The target is the transcriptional repressor NrdR from Actinomycetota: MRCPYCFRDEDRVVDSRTVDDGDAVRRRRECLACGRRFTTFEKVAEDTKIVVLKRRGARESFDREKVAQGMRAALKNRPFSDSEIDALAADVEEEIRSFKEEVTSQEIGQIVLRRLFEVDEVGYMRFASVYKGFERLQDFTEEASFVSPAVLEKREDDRDVGE

The starting design is an 81-residue minibinder: EPGDVLVVEFRGKEFRLPLPPDISAEVEQSPKNPDVLKITFRTPDGEIFFQLLLRRKLSEEQFERTLRFLIYQAGWYFRNQ

This is the structural model for those sequences.
């Protein structure tokens, strides 16, 4: 645990007690770097509701299964199990919970795009085509050009270069 | 036409990443989680049009590639809004 006084992450637990009728554990910790003591509480994590702002101002609860279904469609026939895809959707949810405020459906889509970009370029391209509304072959070729690292560097510095 | 440059420090190294025209960006550390970076993209009049989080558990190479990806997506988002 990071010490609140010296910010080193080296401590030992010197006392533990169950509190709140078994719903929490209070721990007294001693920082091994500065010797100061501090108290921490452990509780079962609460699921904070995430509100999704939709187009036209509608509001709905965040639904991890909707994200998983979208990722499953993008990864169809790719070497990912249902449990791996569920784990990717859980990662998206965890990242969203870092926000202070509500999240837009557009922001969720960008997080999904990034996670797919990190794990499977085919899944990325499939999701991007729907999310960005590709209508022409050129949309696909431009997006694919970005996915390539060598072409990416040239596009940041030079004119558009086809693959 | 040249755009602005995003300057980011990561693990003691400075990265300079070109931005598309008419887009500015800034990177800040999340107050809730110091391992998470918040990236904010703005229009020329200062309006936030896109904002998202980047986890800092990336290598230097992965960080640069991810940030270039986010800049590319911001460019698309700006042109299509």
């Amino acid at each position: 645990m990071r010490c609140p006084y010296c910010f080193r992450d080296e401590d030992r637990v010197v006392d533990s007690r169950t509190v709140d009728d078994g719903d929490a554990v209070r721990r007294r910790r001693e920082c091994l770097a500065c010797g100061r003591r501090f108290t921490t509480f452990e509780k079962v994590a609460e699921d904070t509701k995430i509100v999704v702002l939709k187009r036209r101002g509608a509001r709905e609860s965040f639904d991890r299964e909707k994200v998983a279904q979208g990722m499953r469609a993008a990864l169809k026939n790719r070497p990912f199990s249902d449990s791996e895809i569920d784990a990717l959707a859980a990662d998206v949810e965890e990242e969203i919970r870092s926000f202070k405020e509500e999240v837009t459906s557009q922001e969720i889509g960008q997080i999904v795009l990034r996670r797919l970009f990190e794990v499977d370029e085919v899944g990325y391209m499939r999701f991007a085509s729907v999310y960005k509304g590709f209508e022409r072959l050129q949309d696909f070729t431009e997006e694919a050009s970005f996915v390539s690292p060598a072409v990416l560097e040239k596009r940041e510095d030079d004119r558009d270069v086809g693959e | 036409e040249p755009g602005d440059v995003l300057v980011v420090e990561f693990r003691g190294k400075e990265f300079r990443l070109p931005l598309p025209p008419d887009i500015s960006a800034e990177v800040e550390q999340s107050p809730k989680n110091p391992d998470v970076l918040k990236i904010t993209f703005r229009t020329p009049d200062g309006e936030i049009f896109f904002q998202l989080l980047l986890r800092r558990k990336l290598s230097e190479e992965q960080f640069e590639r991810t940030l270039r990806f986010l800049i590319y997506q911001a460019g698309w988002y700006f042109r299509n809004q």

The site on the target is mostly helical. One part runs from Asp91 to Lys100, with Phe99 among acidic and polar neighbors. Another runs from Gln106 to Glu118 and adjoins the aromatic residues Tyr124, Tyr131 and Phe146.

At the start, the binder's helix lays Phe69 against the target's Leu113, Arg114, Phe117, Tyr124 and Phe146, with Tyr72, Gln73, Trp76 and Tyr77 adding contacts farther along. From the binder's fifth strand, Phe50 touches the target's Gln110 and Leu53 its Phe99.

All structures and binding effects here, however believable, are predicted rather than measured. Every mutation is in the binder, and each design is compared with the incumbent, the best one so far.

## Design 1: V5P and Q73M

With V5P and Q73M together, computed binding goes down sharply, and no reliable pose emerges. The binder's Val5, in the first strand, has no lasting contact with the target. Its helical Gln73 lies against the target's Gln110 and hydrogen-bonds to Lys132, a bond methionine cannot be expected to replace. Proline can also disrupt a strand, so either mutation could be responsible. Neither is kept.

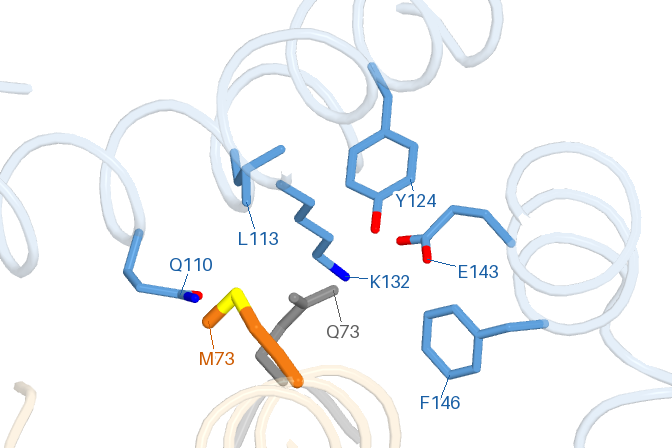
Q73M, overlaid on the earlier pose near the target's Gln110, Tyr124 and Lys132, with the old side chain gray, the new one orange and target residues blue. Dashes in these pictures mark polar contacts in a single prediction; only those that persist from model to model count as bonds in the text.

## Design 2: L58K

L58K leaves the modelled interaction about the same. Neither leucine nor lysine at this loop position holds on to the target. The binder's neighboring Lys57 gains a salt bridge to the target's Glu118, without apparent benefit, and the incumbent stays.

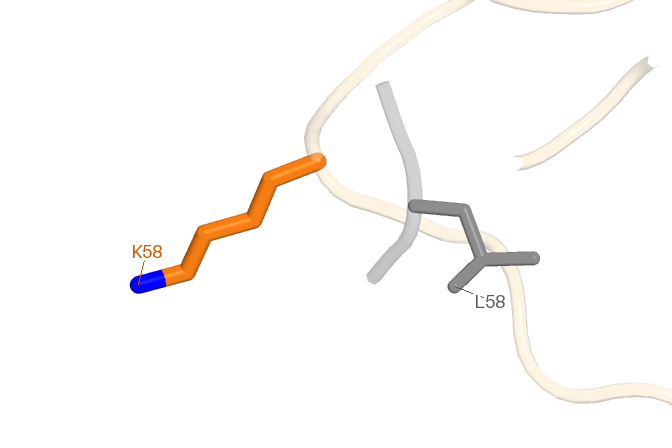
L58K, with the old binder overlaid on the new pose and no target residue near enough to draw.

## Design 3: Q51L

Q51L comes out far ahead in the prediction. The binder's Gln51, in the fifth strand, only grazes the target's Phe99. Leucine settles against Glu95, Phe99 and Ile111, and its backbone hydrogen-bonds to the target's Arg114. A nonpolar side chain probably suits this partly hydrophobic patch better than an amide, which pays a price for leaving water.

The surroundings adjust as well. The binder's Leu53 leaves the target's Phe99, while its Glu28 arrives there and its Ser30 engages the target's Ser98. This design becomes the incumbent.

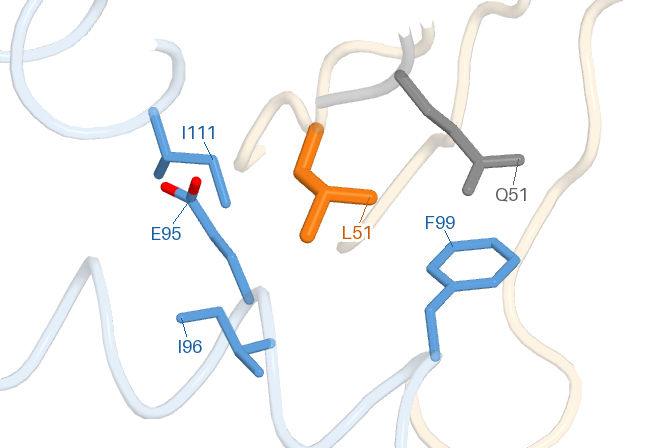
Q51L beside the target's Glu95, Ile96, Phe99 and Ile111, with the old binder overlaid on the new pose.

## Design 4: Q73T

The modelled interaction gets weaker with Q73T. In the incumbent, the binder's Gln73 hydrogen-bonds to the target's Gln110 and Lys132, whereas threonine merely brushes Leu113 and Lys132. It is polar but apparently too short to bridge the gap, and its branched shape is less suited to a helix. Gln73 stays.

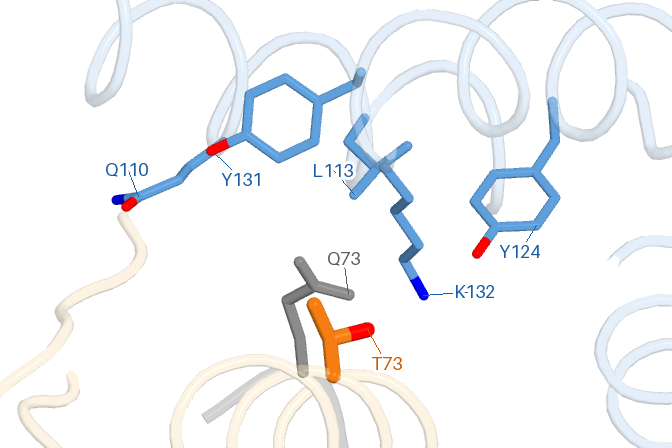
Q73T among the target's Gln110, Leu113, Tyr124, Tyr131 and Lys132.

## Design 5: S30A

S30A falls behind in the prediction and is dropped. The binder's Ser30, in a loop, hydrogen-bonds to the backbone of the target's Ser98 and rests on Ser98 and Phe99. Alanine keeps none of this. The pose shifts, and the binder's Asn33 loses its bonds to the target's Glu94 and Ser98. The serine hydroxyl seems to hold the whole loop in place.

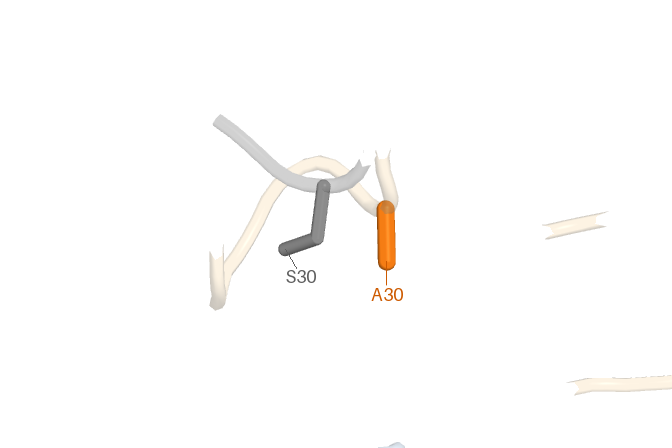
S30A, with the old binder overlaid on the new pose and no target residue within drawing range.

## Design 6: K38M and Y72R

Combining K38M with Y72R makes the modelled interaction much weaker, leaving no dependable pose. In the incumbent, the binder's Lys38 reaches from the fourth strand to the target's Phe99. Its helical Tyr72 lies on the target's Phe146 and Glu143 and hydrogen-bonds to the latter. Arginine could in principle pair with that glutamate, but it gives up the aromatic ring. The two effects cannot be separated, and both mutations are discarded.

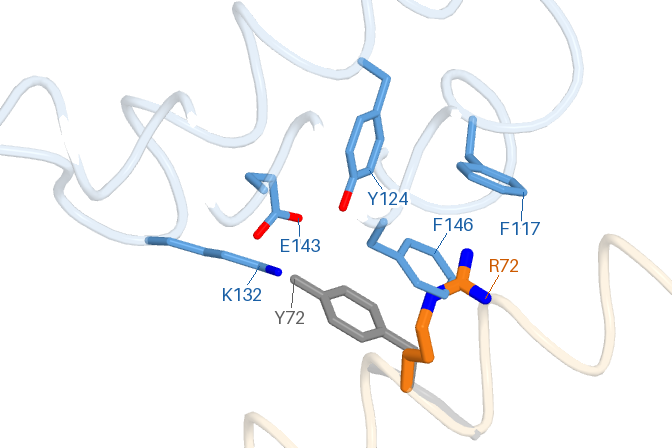
Y72R, overlaid on the earlier pose near the target's Lys132, Glu143 and Phe146.

## Design 7: F49A and L70V

Computed binding goes down with F49A and L70V. The binder's Phe49, in the fifth strand, covers the target's Lys100 and Glu107, while its helical Leu70 leans on the target's Arg114. Both smaller replacements lose touch. Long charged side chains offer nonpolar stems to pack against, and giving up that packing plausibly costs something, though each mutation's share is unknown. The incumbent stands.

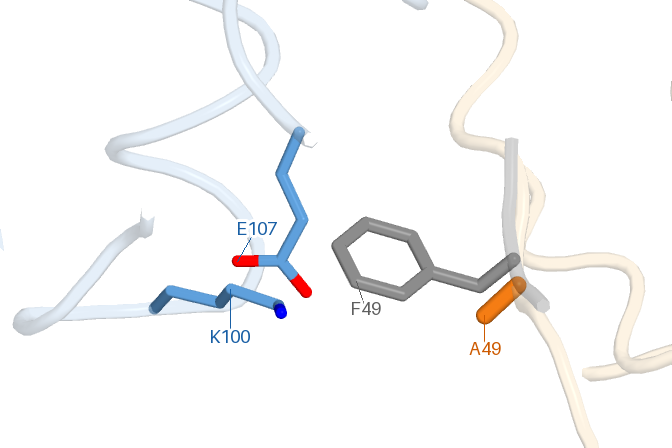
F49A beside the target's Lys100 and Glu107.

## Design 8: Q29F and V36N

The pair Q29F and V36N comes out behind in the prediction. The binder's Gln29, in the third strand, skims the target's Phe99, and phenylalanine finds no stable partner. In the fourth strand, Val36 fits against the target's Glu95, Ser98 and Phe99. Asparagine gives up Glu95 but hydrogen-bonds to the backbone and side chain of Ser98.

The pose moves, however, and the binder's Ser30 loses its own hold on that serine. The new bonds may simply displace useful old contacts. Neither mutation is carried forward.

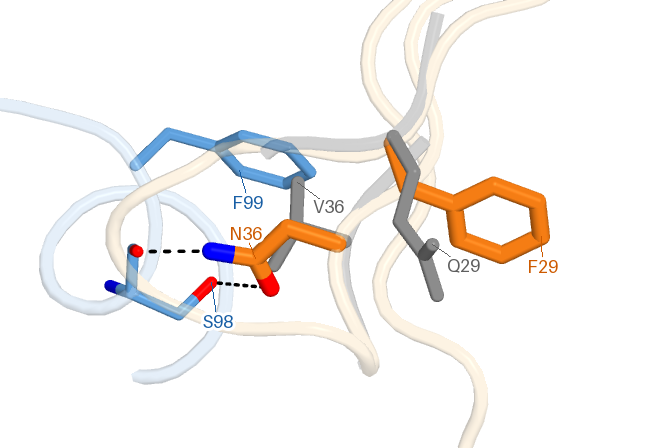
V36N and Q29F with the target's Ser98 and Phe99, the old binder overlaid on the new pose.

## Design 9: F69G

F69G weakens the modelled interaction. The binder's Phe69 fills the space bounded by the target's Leu113, Arg114, Phe117, Tyr124 and Phe146, while glycine only just reaches Phe117 and Phe146. The likely cost is an unfilled hydrophobic pocket, perhaps compounded by glycine loosening the helix. Phe69 is retained.

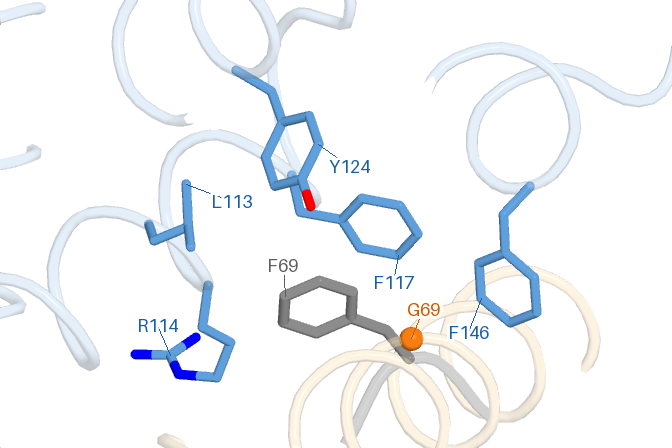
F69G amid the target's Leu113, Arg114, Phe117, Tyr124 and Phe146.

## Design 10: L53V

With L53V, computed binding goes down. The binder's Leu53, in the fifth strand, lies along the target's Asp91 and Glu95. The shorter valine touches Glu95 and Phe99 instead, in a shifted pose that breaks the contacts of the binder's Glu28 and Ser30. Leucine's shape appears to matter, since staying nonpolar is not enough. The incumbent is unchanged.

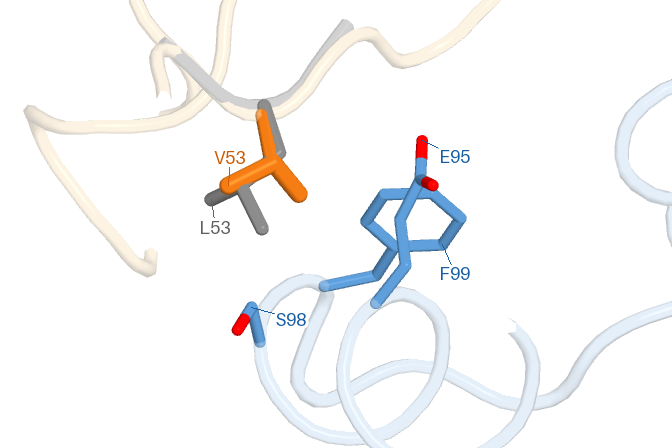
L53V near the target's Glu95, Ser98 and Phe99, with the old binder overlaid on the new pose.

## Design 11: Q29R and L53N

Q29R with L53N lands far behind in the prediction. Arginine loses the light touch of the binder's Gln29 on the target's Phe99, and asparagine loses Leu53's packing on the target's Asp91 and Glu95. The binder's Glu28 and Ser30 again lose contacts. The valine result makes position 53 a reasonable suspect, but Q29R may contribute. Both are set aside.

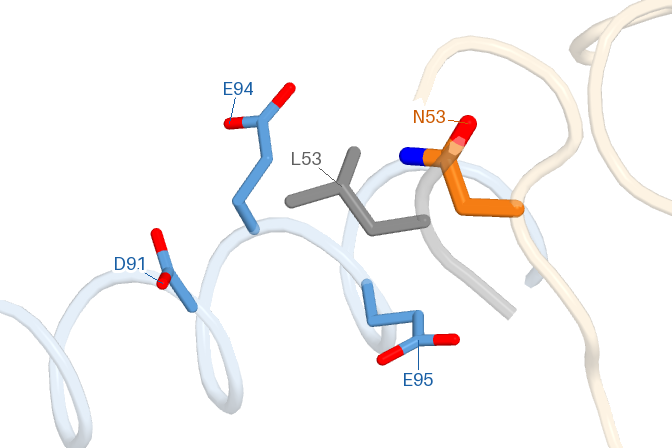
L53N beside the target's Asp91, Glu94 and Glu95.

## Design 12: I39V and L58K

When I39V accompanies L58K, the modelled interaction gets stronger. Neither binder position, 39 in the fourth strand or 58 in a loop, steadily touches the target before or after. The gains lie elsewhere: the binder's Lys32 hydrogen-bonds to the backbone of the target's Arg97 and rests on Ser98, and the binder's Arg56 forms a salt bridge with the target's Asp91.

A subtle repositioning of the loops is possible, but the contacts do not show how it would arise. L58K alone was neutral before Q51L was present, which is not enough to credit I39V. Both mutations join Q51L in the new incumbent.

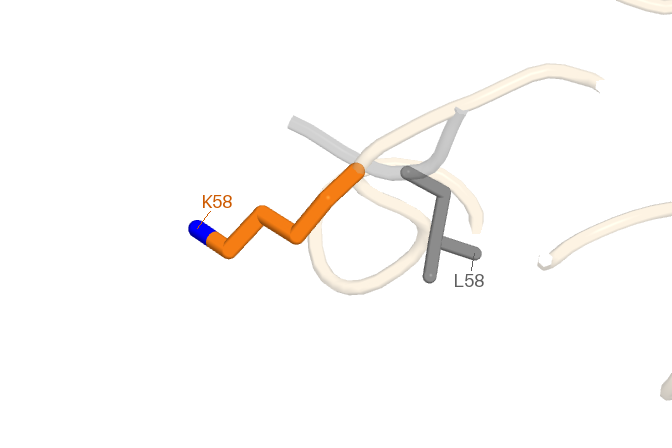
L58K, with no target residue close enough to appear.

## Design 13: T66N and W76D

Computed binding goes down steeply with T66N and W76D, both in the helix. The binder's Thr66 packs against the target's Arg114 and Glu118, and asparagine keeps only the hydrogen bond to Glu118. The binder's Trp76 spreads over the target's Tyr131 and Lys132, where aspartate offers just a salt bridge to the lysine.

Other salt bridges appear too, yet exposed charge pairs seem a poor trade for packing. The damage cannot be assigned to one mutation, and neither is kept.

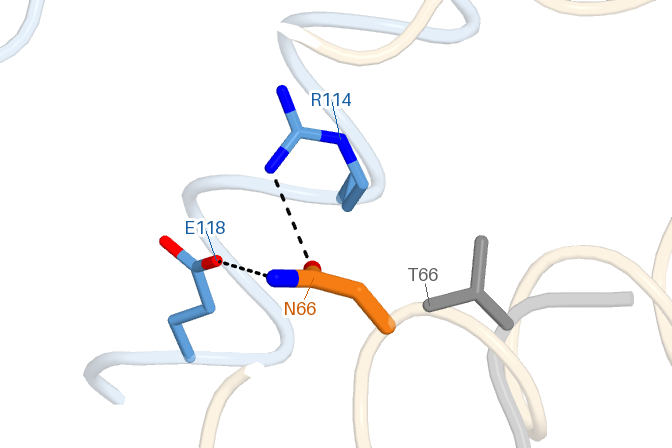
T66N beside the target's Arg114 and Glu118.

## Design 14: F50Y

F50Y comes out about level in the prediction. The binder's Phe50 sits on the target's Gln110, whereas tyrosine lies on Lys100 and Glu107 and hydrogen-bonds to the glutamate. The binder's Phe49 moves the opposite way, onto Gln110. The strand thus covers much the same surface with different residues, which may explain the tie. The incumbent remains.

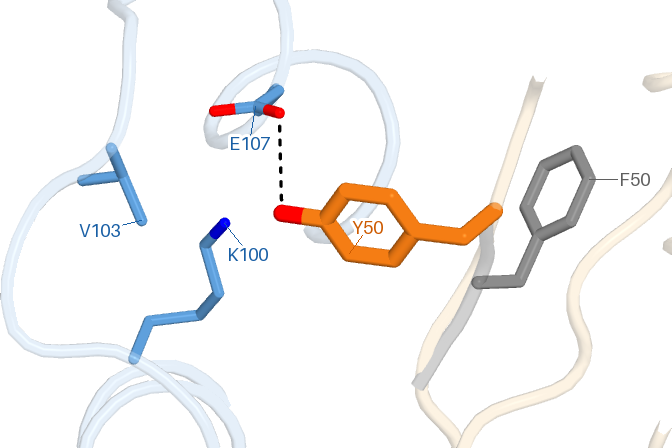
F50Y near the target's Lys100, Val103 and Glu107, with the old binder overlaid on the new pose.

## Design 15: F69W

Computed binding holds roughly steady with F69W. Tryptophan keeps all of phenylalanine's partners in the target's pocket and adds a hydrogen bond to Tyr124. Set beside the glycine result, this suggests that filling the pocket is what counts, with little to gain from a larger ring. The binder keeps Phe69.

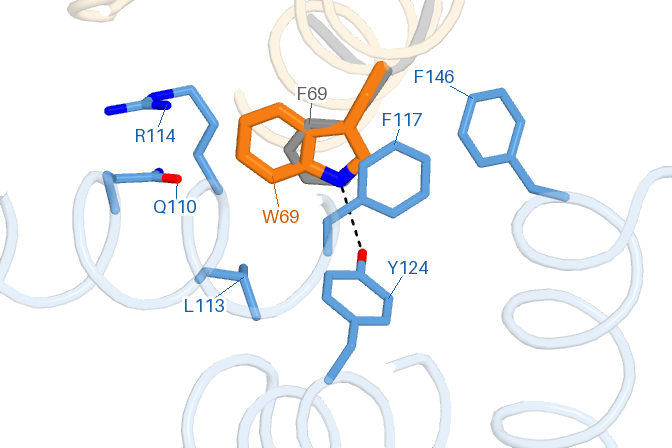
F69W among the target's Leu113, Arg114, Phe117, Tyr124 and Phe146, with the old binder overlaid on the new pose.

## Design 16: L53Y

L53Y makes the modelled interaction far weaker and is rejected. In this incumbent, the binder's Leu53 rests on the target's Asp91, Glu94 and Glu95. Tyrosine keeps the glutamates but loses Asp91, and the binder's Glu28, Ser30 and Lys32 lose contacts along the target's Arg97 to Phe99. Smaller, polar and bulkier replacements have all coincided with disruption there, so leucine probably sets the spacing that lets the loop engage.

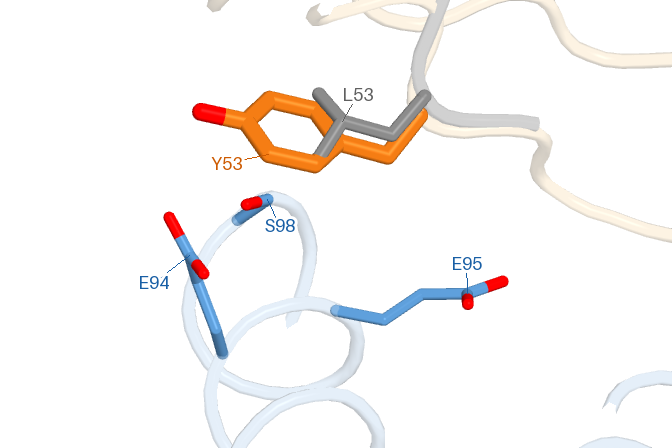
L53Y near the target's Glu94, Glu95 and Ser98, with the old binder overlaid on the new pose.

## Design 17: V5P

On its own, V5P leaves computed binding essentially unchanged and is not adopted. Neither valine nor proline at this binder position has a steady target contact. That points toward Q73M as the problem in the first design, consistent with Q73T, although the background has changed since then.

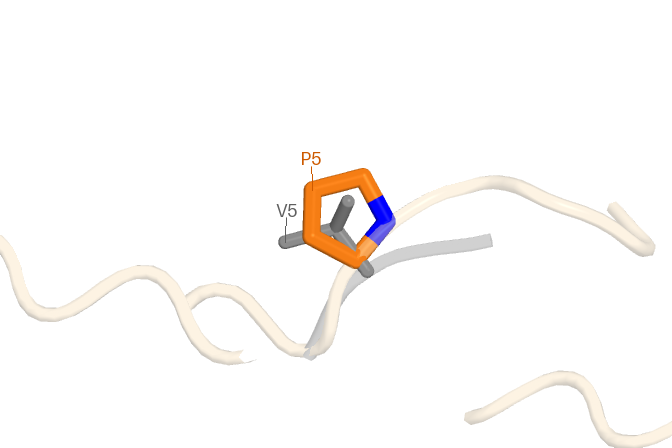
V5P, with no target residue near enough to be shown.

## Design 18: I48E

The prediction puts I48E roughly even with the incumbent. The binder's Ile48, in the fifth strand, touches the target's Gln110, and glutamate does not. The binder's Phe49 takes over that contact while its Phe50 moves to the target's Lys100 and Glu107. As with F50Y, neighbors appear to compensate, and the incumbent stays.

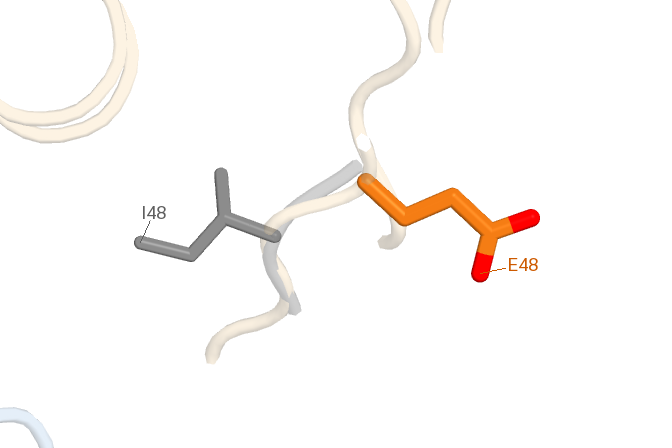
I48E, with the old binder overlaid on the new pose and no target residue close enough to draw.

## The final design

The best overall is Design 12, which carries I39V, Q51L and L58K: EPGDVLVVEFRGKEFRLPLPPDISAEVEQSPKNPDVLKVTFRTPDGEIFFLLLLRRKKSEEQFERTLRFLIYQAGWYFRNQ

It comes out far ahead of the start in the prediction, with a confidently modelled interface.

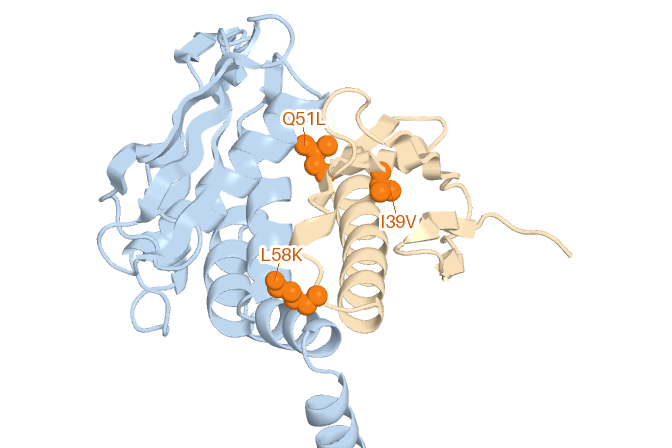
The whole final complex, with the target pale blue, the binder pale orange and the side chains that differ from the start as orange spheres.

## What this target wants

The predictions favor a binder with well-fitted nonpolar side chains in two regions. Leucine at 51, the clearest single gain, packs against the target's Glu95, Ile96, Phe99 and Ile111, supported by leucine specifically at 53. At 69, phenylalanine or tryptophan fills the pocket around the target's Phe117, Tyr124 and Phe146.

They also favor polar groups with the right reach: serine at 30 for the backbone of the target's Ser98, and glutamine at 73 for its Gln110 and Lys132. The binder's Val36, Lys38, Phe49, Thr66, Leu70, Tyr72 and Trp76 are worth preserving, though each was changed only in a pair. Valine at 39 and lysine at 58 help together, apparently indirectly, while positions 5, 48 and 50 tolerate the replacements tried alone.

The changes to avoid, on these predictions, are emptying the pocket at 69, shortening 73, altering the shape at 53 and dislodging the loop from the target's Ser98. New hydrogen bonds and salt bridges do not by themselves raise computed binding, least of all when they replace packing.